# Shaping a minibinder against ParE

The target was the bacterial plasmid stabilization system protein ParE. The site lay mostly on helices, with a neighbouring strand, and mixed exposed hydrophobic side chains with polar and charged ones. Nothing here was measured: all structures and binding effects were computational predictions.

Target sequence: MILSWKKQKKDIQNILKMKIEWTLVSKDDYWNNIEYLESRWSETEVLNFINEVDHSLNLLLKNNIIFKESDYKNVYKLVIIKQITMYYSIENETIYLLRFWNNYQDLNTFKLK

Starting binder, 91 residues: MKKIKIDVINDGGDIVLKIVITKPDGKEVELKASPANTPALEYLVEKRLKSKEHQEKFLKAFKRAYDNAKTEEQKEEAEKIKEKMEELLSE

Predicted structure:
């Protein structure tokens, strides 16, 4: 927990009401990654992925933390587990979940929108 | 021999659905899902709460959490989880 930004975060939370919006692509990615983890790894990785996504979403909602900016302007990314990175954007007090990318896939197929 | 324990708990000020799965080898794994993680709730309904017995366990866990809530905010959060789960189960 980073002490210096905690006070700034609290002030932002008092001003903004944030919510999560799941795009159709992000929902499809979420389920496809569950299938990938179940088939190529194990049930433990499936449950860990689900738990880490849940934890990350609550961090975004409560703390207004902005993680690393991706190669796309105004799109941010967060590694959920080593196999999977979440991409999101923020607009009008809404966090739009854009993708859950399998980091072991070829980046040439990566698409936003 | 999979055993599932279902709770609705206060986790750091948030009311979340918690499931503990005991694997055949005796190891336990834990899953927590908040209302903001809609696909996790869908996963739980589709993959873990298929039986009427497990759905009844969920409803009992919700009632315990609601009845034991210390604040109106906690009651509202517990009800949000229940409403989302009922929506998913009715589909």
């Amino acid at each position: 927990m980073i002490l210096s930004w905690k006070k700034q975060k609290k002030d932002i939370q008092n001003i903004l009401k944030m919510k999560i919006e799941w795009t159709l692509v992000s929902k499809d990615d979420y389920w496809n990654n569950i299938e990938y983890l179940e088939s190529r790894w194990s049930e433990t990785e499936v449950l860990n992925f689900i738990n880490e996504v849940d934890h990350s979403l609550n961090l975004l909602l409560k703390n207004n933390i902005i993680f690393k900016e991706s190669d796309y302007k105004n799109v941010y990314k967060l590694v959920i587990i080593k196999q999977i990175t979440m991409y999101y954007s923020i607009e009008n007090e809404t966090i739009y979940l854009l993708r859950f990318w399998n980091n072991y896939q070829d980046l040439n197929t990566f698409k936003l929108k | 021999m999979k055993k599932i324990k279902i709770d609705v708990i206060n986790d750091g000020g948030d009311i979340v659905l918690k499931i503990v799965i005991t694997k055949p080898d005796g190891k336990e794994v834990e899953l927590k899902a908040s209302p903001a993680n809609t696909p996790a709730l869908e996963y739980l309904v589709e993959k873990r709460l298929k039986s009427k017995e497990h759905q009844e366990k969920f409803l009992k866990a919700f009632k315990r959490a609601y009845d034991n809530a210390k604040t109106e905010e906690q009651k509202e959060e517990a009800e949000k989880i229940k409403e989302k789960m009922e929506e998913l189960l009715s589909e």

In the starting model, the binder's third strand ran along a target helix, with the backbone of binder E30 and K32 hydrogen-bonded to target N51. A loop followed, in which binder S34 bonded to target D54, and then the binder's first helix covered an aromatic patch. Each variant was built from the incumbent, the best design up to that point.

## 1. A36R and E42V

The A36R, E42V variant was predicted to be a much weaker binder than the starting design. Binder A36, in the loop, had packed against target I20 and made a backbone hydrogen bond to W22, while binder E42, in the first helix, had paired with target K27. The variant could not be placed reliably on ParE. Arginine may have crowded the loop, and valine could not form the salt bridge, but the two effects were inseparable.

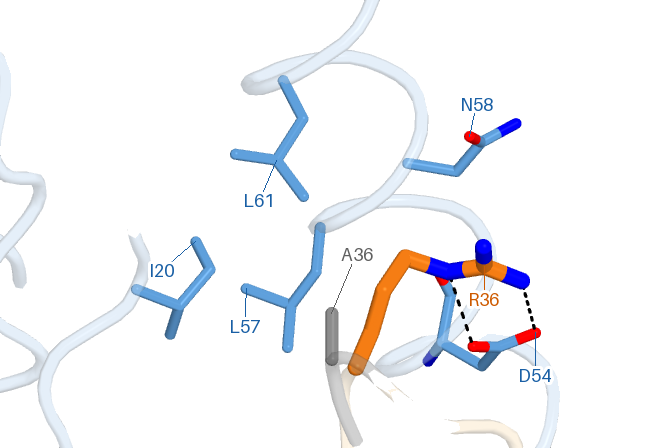
A36R near target I20, D54, L57, N58 and L61, with the old side chain gray, the new one orange and target residues blue. Here and below, any dashes link polar atoms that lie close in one sampled model; a bond that most other predictions lack is treated as absent in the text.

## 2. A33V

For A33V, the prediction was essentially unchanged binding. This third-strand alanine only grazed target D54, and valine only grazed I50 and D54, apparently too lightly to matter. The incumbent stayed.

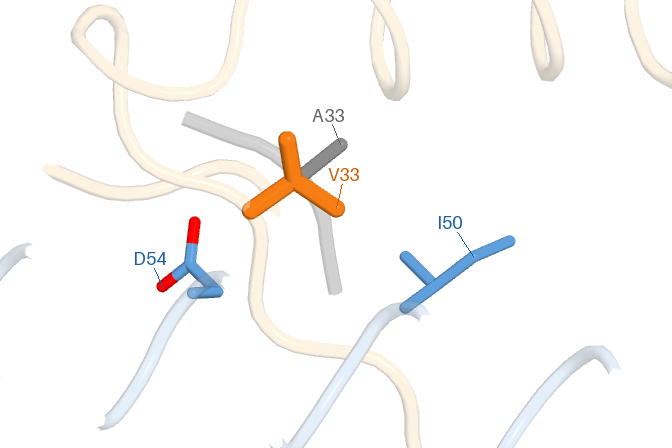
A33V beside target I50 and D54.

## 3. L31N and E42L

With L31N and E42L introduced, binding was expected to weaken sharply. Binder L31 had rested on target L47 and I50 from the third strand, and no dependable pose emerged for the variant. A polar amide is a poor partner for aliphatic side chains, though the loss of E42's charge could also have been responsible.

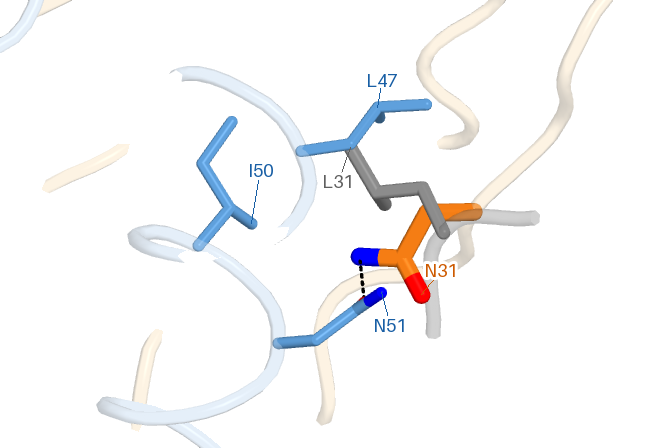
L31N beside target L47, I50 and N51.

## 4. Y43E and R48Y

The Y43E, R48Y variant came out as the weaker binder in the prediction. In the first helix, binder Y43 had lain against target W31, I34, V46 and I50, and binder R48 had formed a salt bridge with target E43. The variant's placement was uncertain. Putting a carboxylate on that hydrophobic patch seemed the likelier cost, although neither change was tested alone.

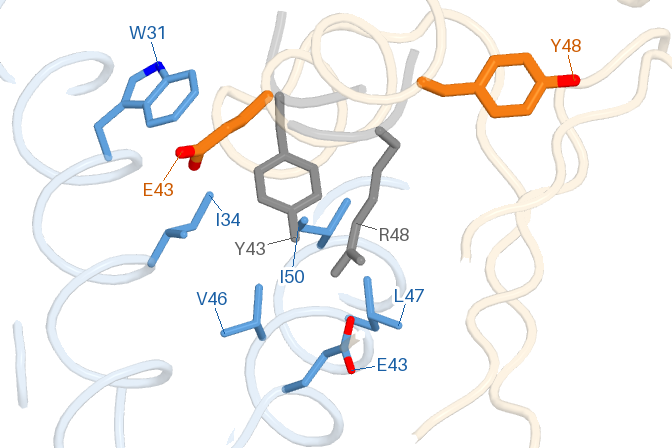
Y43E and R48Y, laid onto the earlier design's pose, with target W31, I34, E43, V46, L47 and I50.

## 5. L59F

L59F had little effect on computed binding. Neither side chain made lasting contact with ParE from this position in the binder's second helix, and the change was not kept.

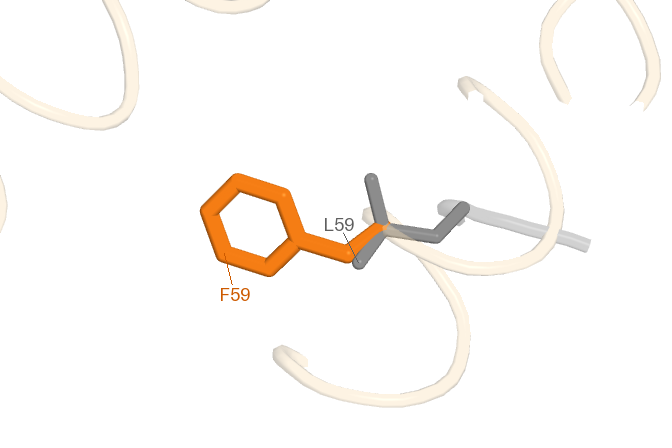
L59F, with no target residue close enough to be drawn.

## 6. N37Y and P39G

When N37Y and P39G were introduced, predicted binding fell steeply. Binder N37, in the loop, had leaned on target D54 and L57, and P39, early in the first helix, on target W22 and Y30. The variant had no trustworthy pose. Tyrosine may have been too bulky, or glycine may have given up the rigidity and aromatic packing that proline supplied.

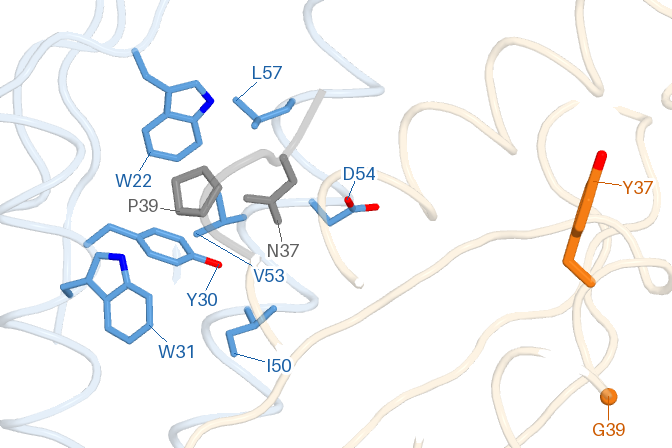
N37Y and P39G, laid onto the earlier design's pose, with target W22, Y30, W31, I50, V53, D54 and L57.

## 7. A36G and K47A

The A36G, K47A variant was modelled as a weaker binder than the incumbent, and its position on ParE was unresolved. Glycine removed the methyl group that had sat against target I20 and probably loosened the loop. Binder K47, in the first helix, had merely brushed target W31, so suspicion fell on A36G, without proof.

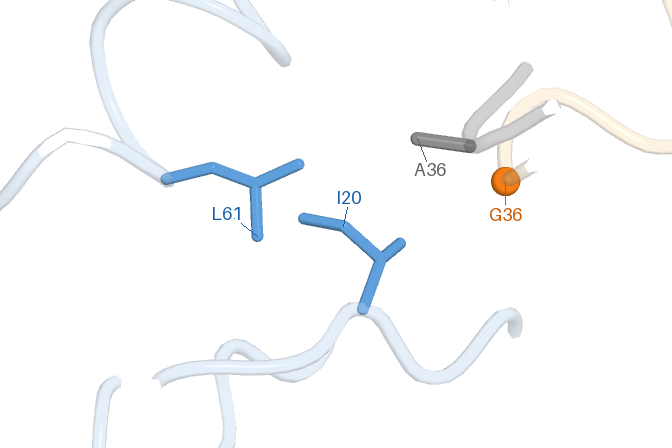
A36G near target I20 and L61.

## 8. E42N

On its own, E42N greatly reduced predicted binding. Neutral asparagine could not reproduce the salt bridge to target K27, and the model no longer settled on a pose. That suggested the starting design depended on this glutamate, whose loss might also have sufficed to explain variants 1 and 3.

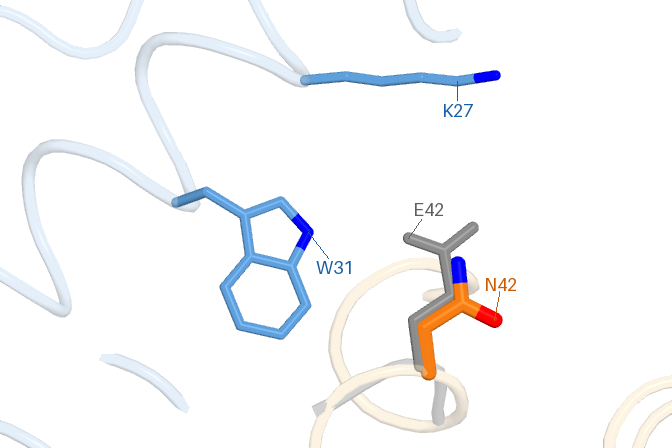
E42N near target K27 and W31.

## 9. K23Y, L31V and T38P

With K23Y, L31V and T38P together, binding was predicted to improve greatly, and this variant became the incumbent. On the second strand, binder K23 had only skimmed target E43 and T44, whereas tyrosine packed against E43 and hydrogen-bonded to it. Binder V31 kept leucine's contacts with target L47 and I50. At the start of the first helix, where proline is well tolerated, binder P38 settled onto target W22, which threonine had hardly reached. Binder K27 also gained a hydrogen bond to target T44. No single change could be credited.

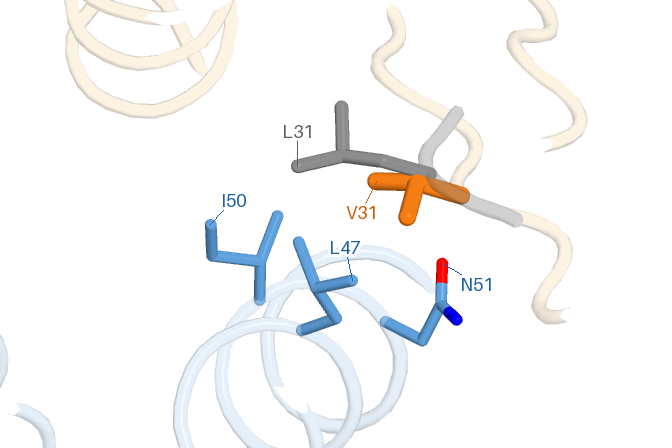
L31V beside target L47, I50 and N51.

## 10. E42I

The E42I variant was predicted to bind more weakly than the new incumbent. In that incumbent, binder E42 no longer bridged to target K27 and only brushed W31. Isoleucine packed against W31, and binder N37 gained a hydrogen bond to target Y30, but the bond from binder K27 to target T44 disappeared. The contacts did not clearly explain the decline; perhaps glutamate's charge or greater helix propensity still helped.

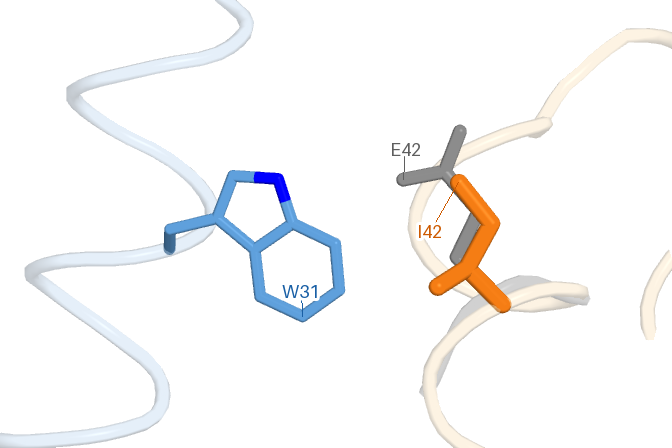
E42I beside target W31.

## 11. V29N

V29N enhanced computed binding and was carried forward. On the third strand, binder V29 had packed against target L47. Asparagine kept that contact and added a hydrogen bond to target T44, while binder K27 lost its own bond to T44 and binder R48 lost packing against target E43. An amide probably suited this boundary between hydrophobic and polar surface.

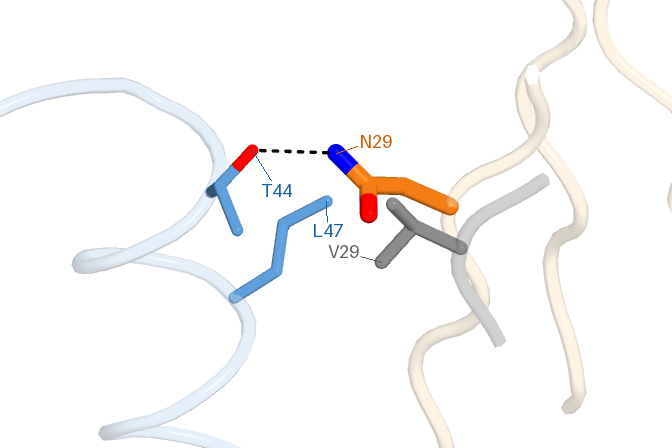
V29N beside target T44 and L47.

## 12. V31I and K32R

Once V31I and K32R were introduced, binding was expected to weaken, so the incumbent stood. Binder R32 kept the backbone bond to target N51 and added a salt bridge to D54. However, binder I31 packed on target L47 without valine's contact to I50, and binder N29 lost its bond to target T44. The larger side chain may have shifted the strand, at a cost the salt bridge did not repay.

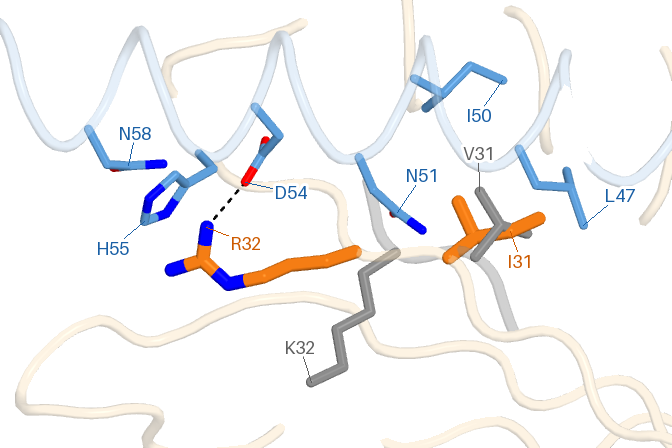
K32R and V31I with target L47, I50, N51, D54, H55 and N58.

## 13. I21V and V31M

The I21V, V31M variant was computed to be a far weaker binder. On the second strand, binder V21 gave up isoleucine's faint contacts with target E43 and L47. Binder M31, like I31, held target L47 but lost I50. The N29 bond to target T44 went again, as did Y23's packing on target E43, although binder E42 gained packing on target W31. The repeated pattern suggested that valine seated this strand better, but both comparisons included a second change.

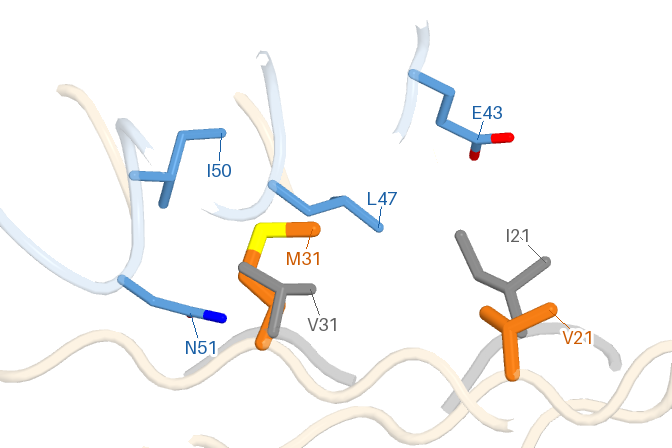
V31M and I21V with target E43, L47, I50 and N51.

## 14. N37I, P39S and E73R

For N37I, P39S and E73R, the prediction was a large loss of binding. Binder I37 touched target D54 as well as L57, and S39 still lay against target W22 and Y30. Yet W22 lost both its backbone bond from binder A36 and its packing with P38, suggesting a rearranged loop. In the third helix, binder R73 gave up glutamate's salt bridge to target K17.

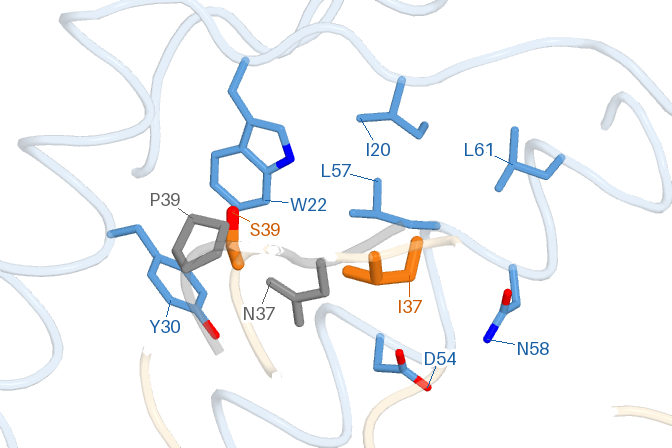
N37I and P39S with target I20, W22, Y30, D54, L57, N58 and L61.

## 15. E73K

With E73K alone, predicted binding stayed about the same, and the incumbent was retained. Lysine lost the salt bridge to target K17 and found no other partner. That bridge therefore seemed dispensable, which pointed to N37I, P39S or both as the trouble in variant 14.

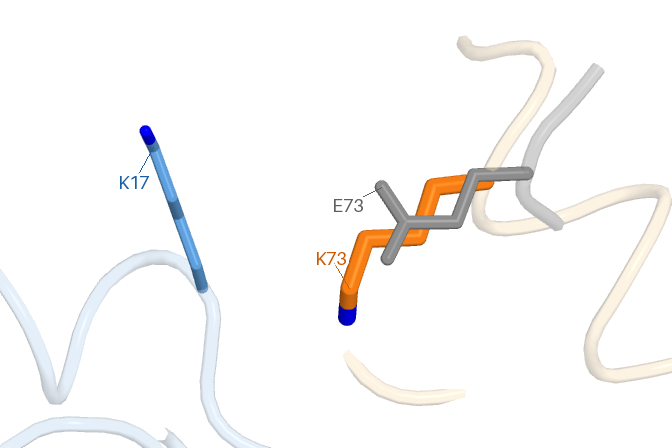
E73K near target K17.

## 16. D14I and R48Y

The D14I, R48Y variant was predicted to be the stronger binder and replaced the incumbent. On the second strand, binder position 14 traded a salt bridge to target K62 for packing against N58. Binder Y48 hydrogen-bonded to target E43 in place of arginine's salt bridge. Binder E42 gained packing on target W31 and binder K47 paired with target E38, while Y23 lost its packing on E43. Exposed salt bridges are often worth little, which may explain why both could go. The credit could not be divided, but R48Y's presence here supported blaming Y43E in variant 4.

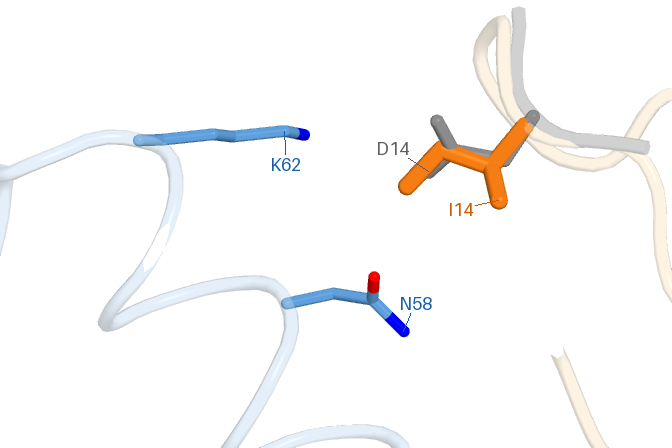
D14I near target N58 and K62.

## What ParE wanted from a binder

Variant 16 was the best design, carrying D14I, K23Y, V29N, L31V, T38P and R48Y. It was predicted to bind far better than the start, with a confidently modelled interface.

Final sequence: MKKIKIDVINDGGIIVLKIVITYPDGKENEVKASPANPPALEYLVEKYLKSKEHQEKFLKAFKRAYDNAKTEEQKEEAEKIKEKMEELLSE

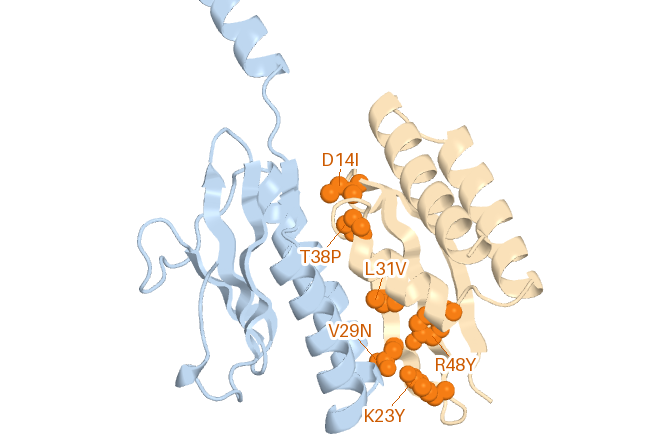
The final complex, with the target pale blue, the binder pale orange and side chains that differ from the start as orange spheres.

The predictions favored a strand anchored to target N51 through the backbone of binder E30 and K32, followed by S34 bonding to target D54 and N58. Along that strand, they favored a compact hydrophobic residue at binder position 31, against target L47 and I50, and an amide at 29, reaching target T44. Target W22 and Y30 were best served by binder A36, N37, P38 and P39, and the patch around target W31 by the aromatic ring of binder Y43. Glutamate at binder position 42 outperformed both replacements tested alone.

At the edges, the favored design had tyrosines at binder positions 23 and 48 bonding to target E43, and isoleucine at 14 against target N58, though each arrived with other changes. The predictions argued against disturbing the loop and its following proline, replacing E42, or putting polar or charged groups on the hydrophobic patches. The substitutions tried singly at binder positions 33, 59 and 73 made little predicted difference.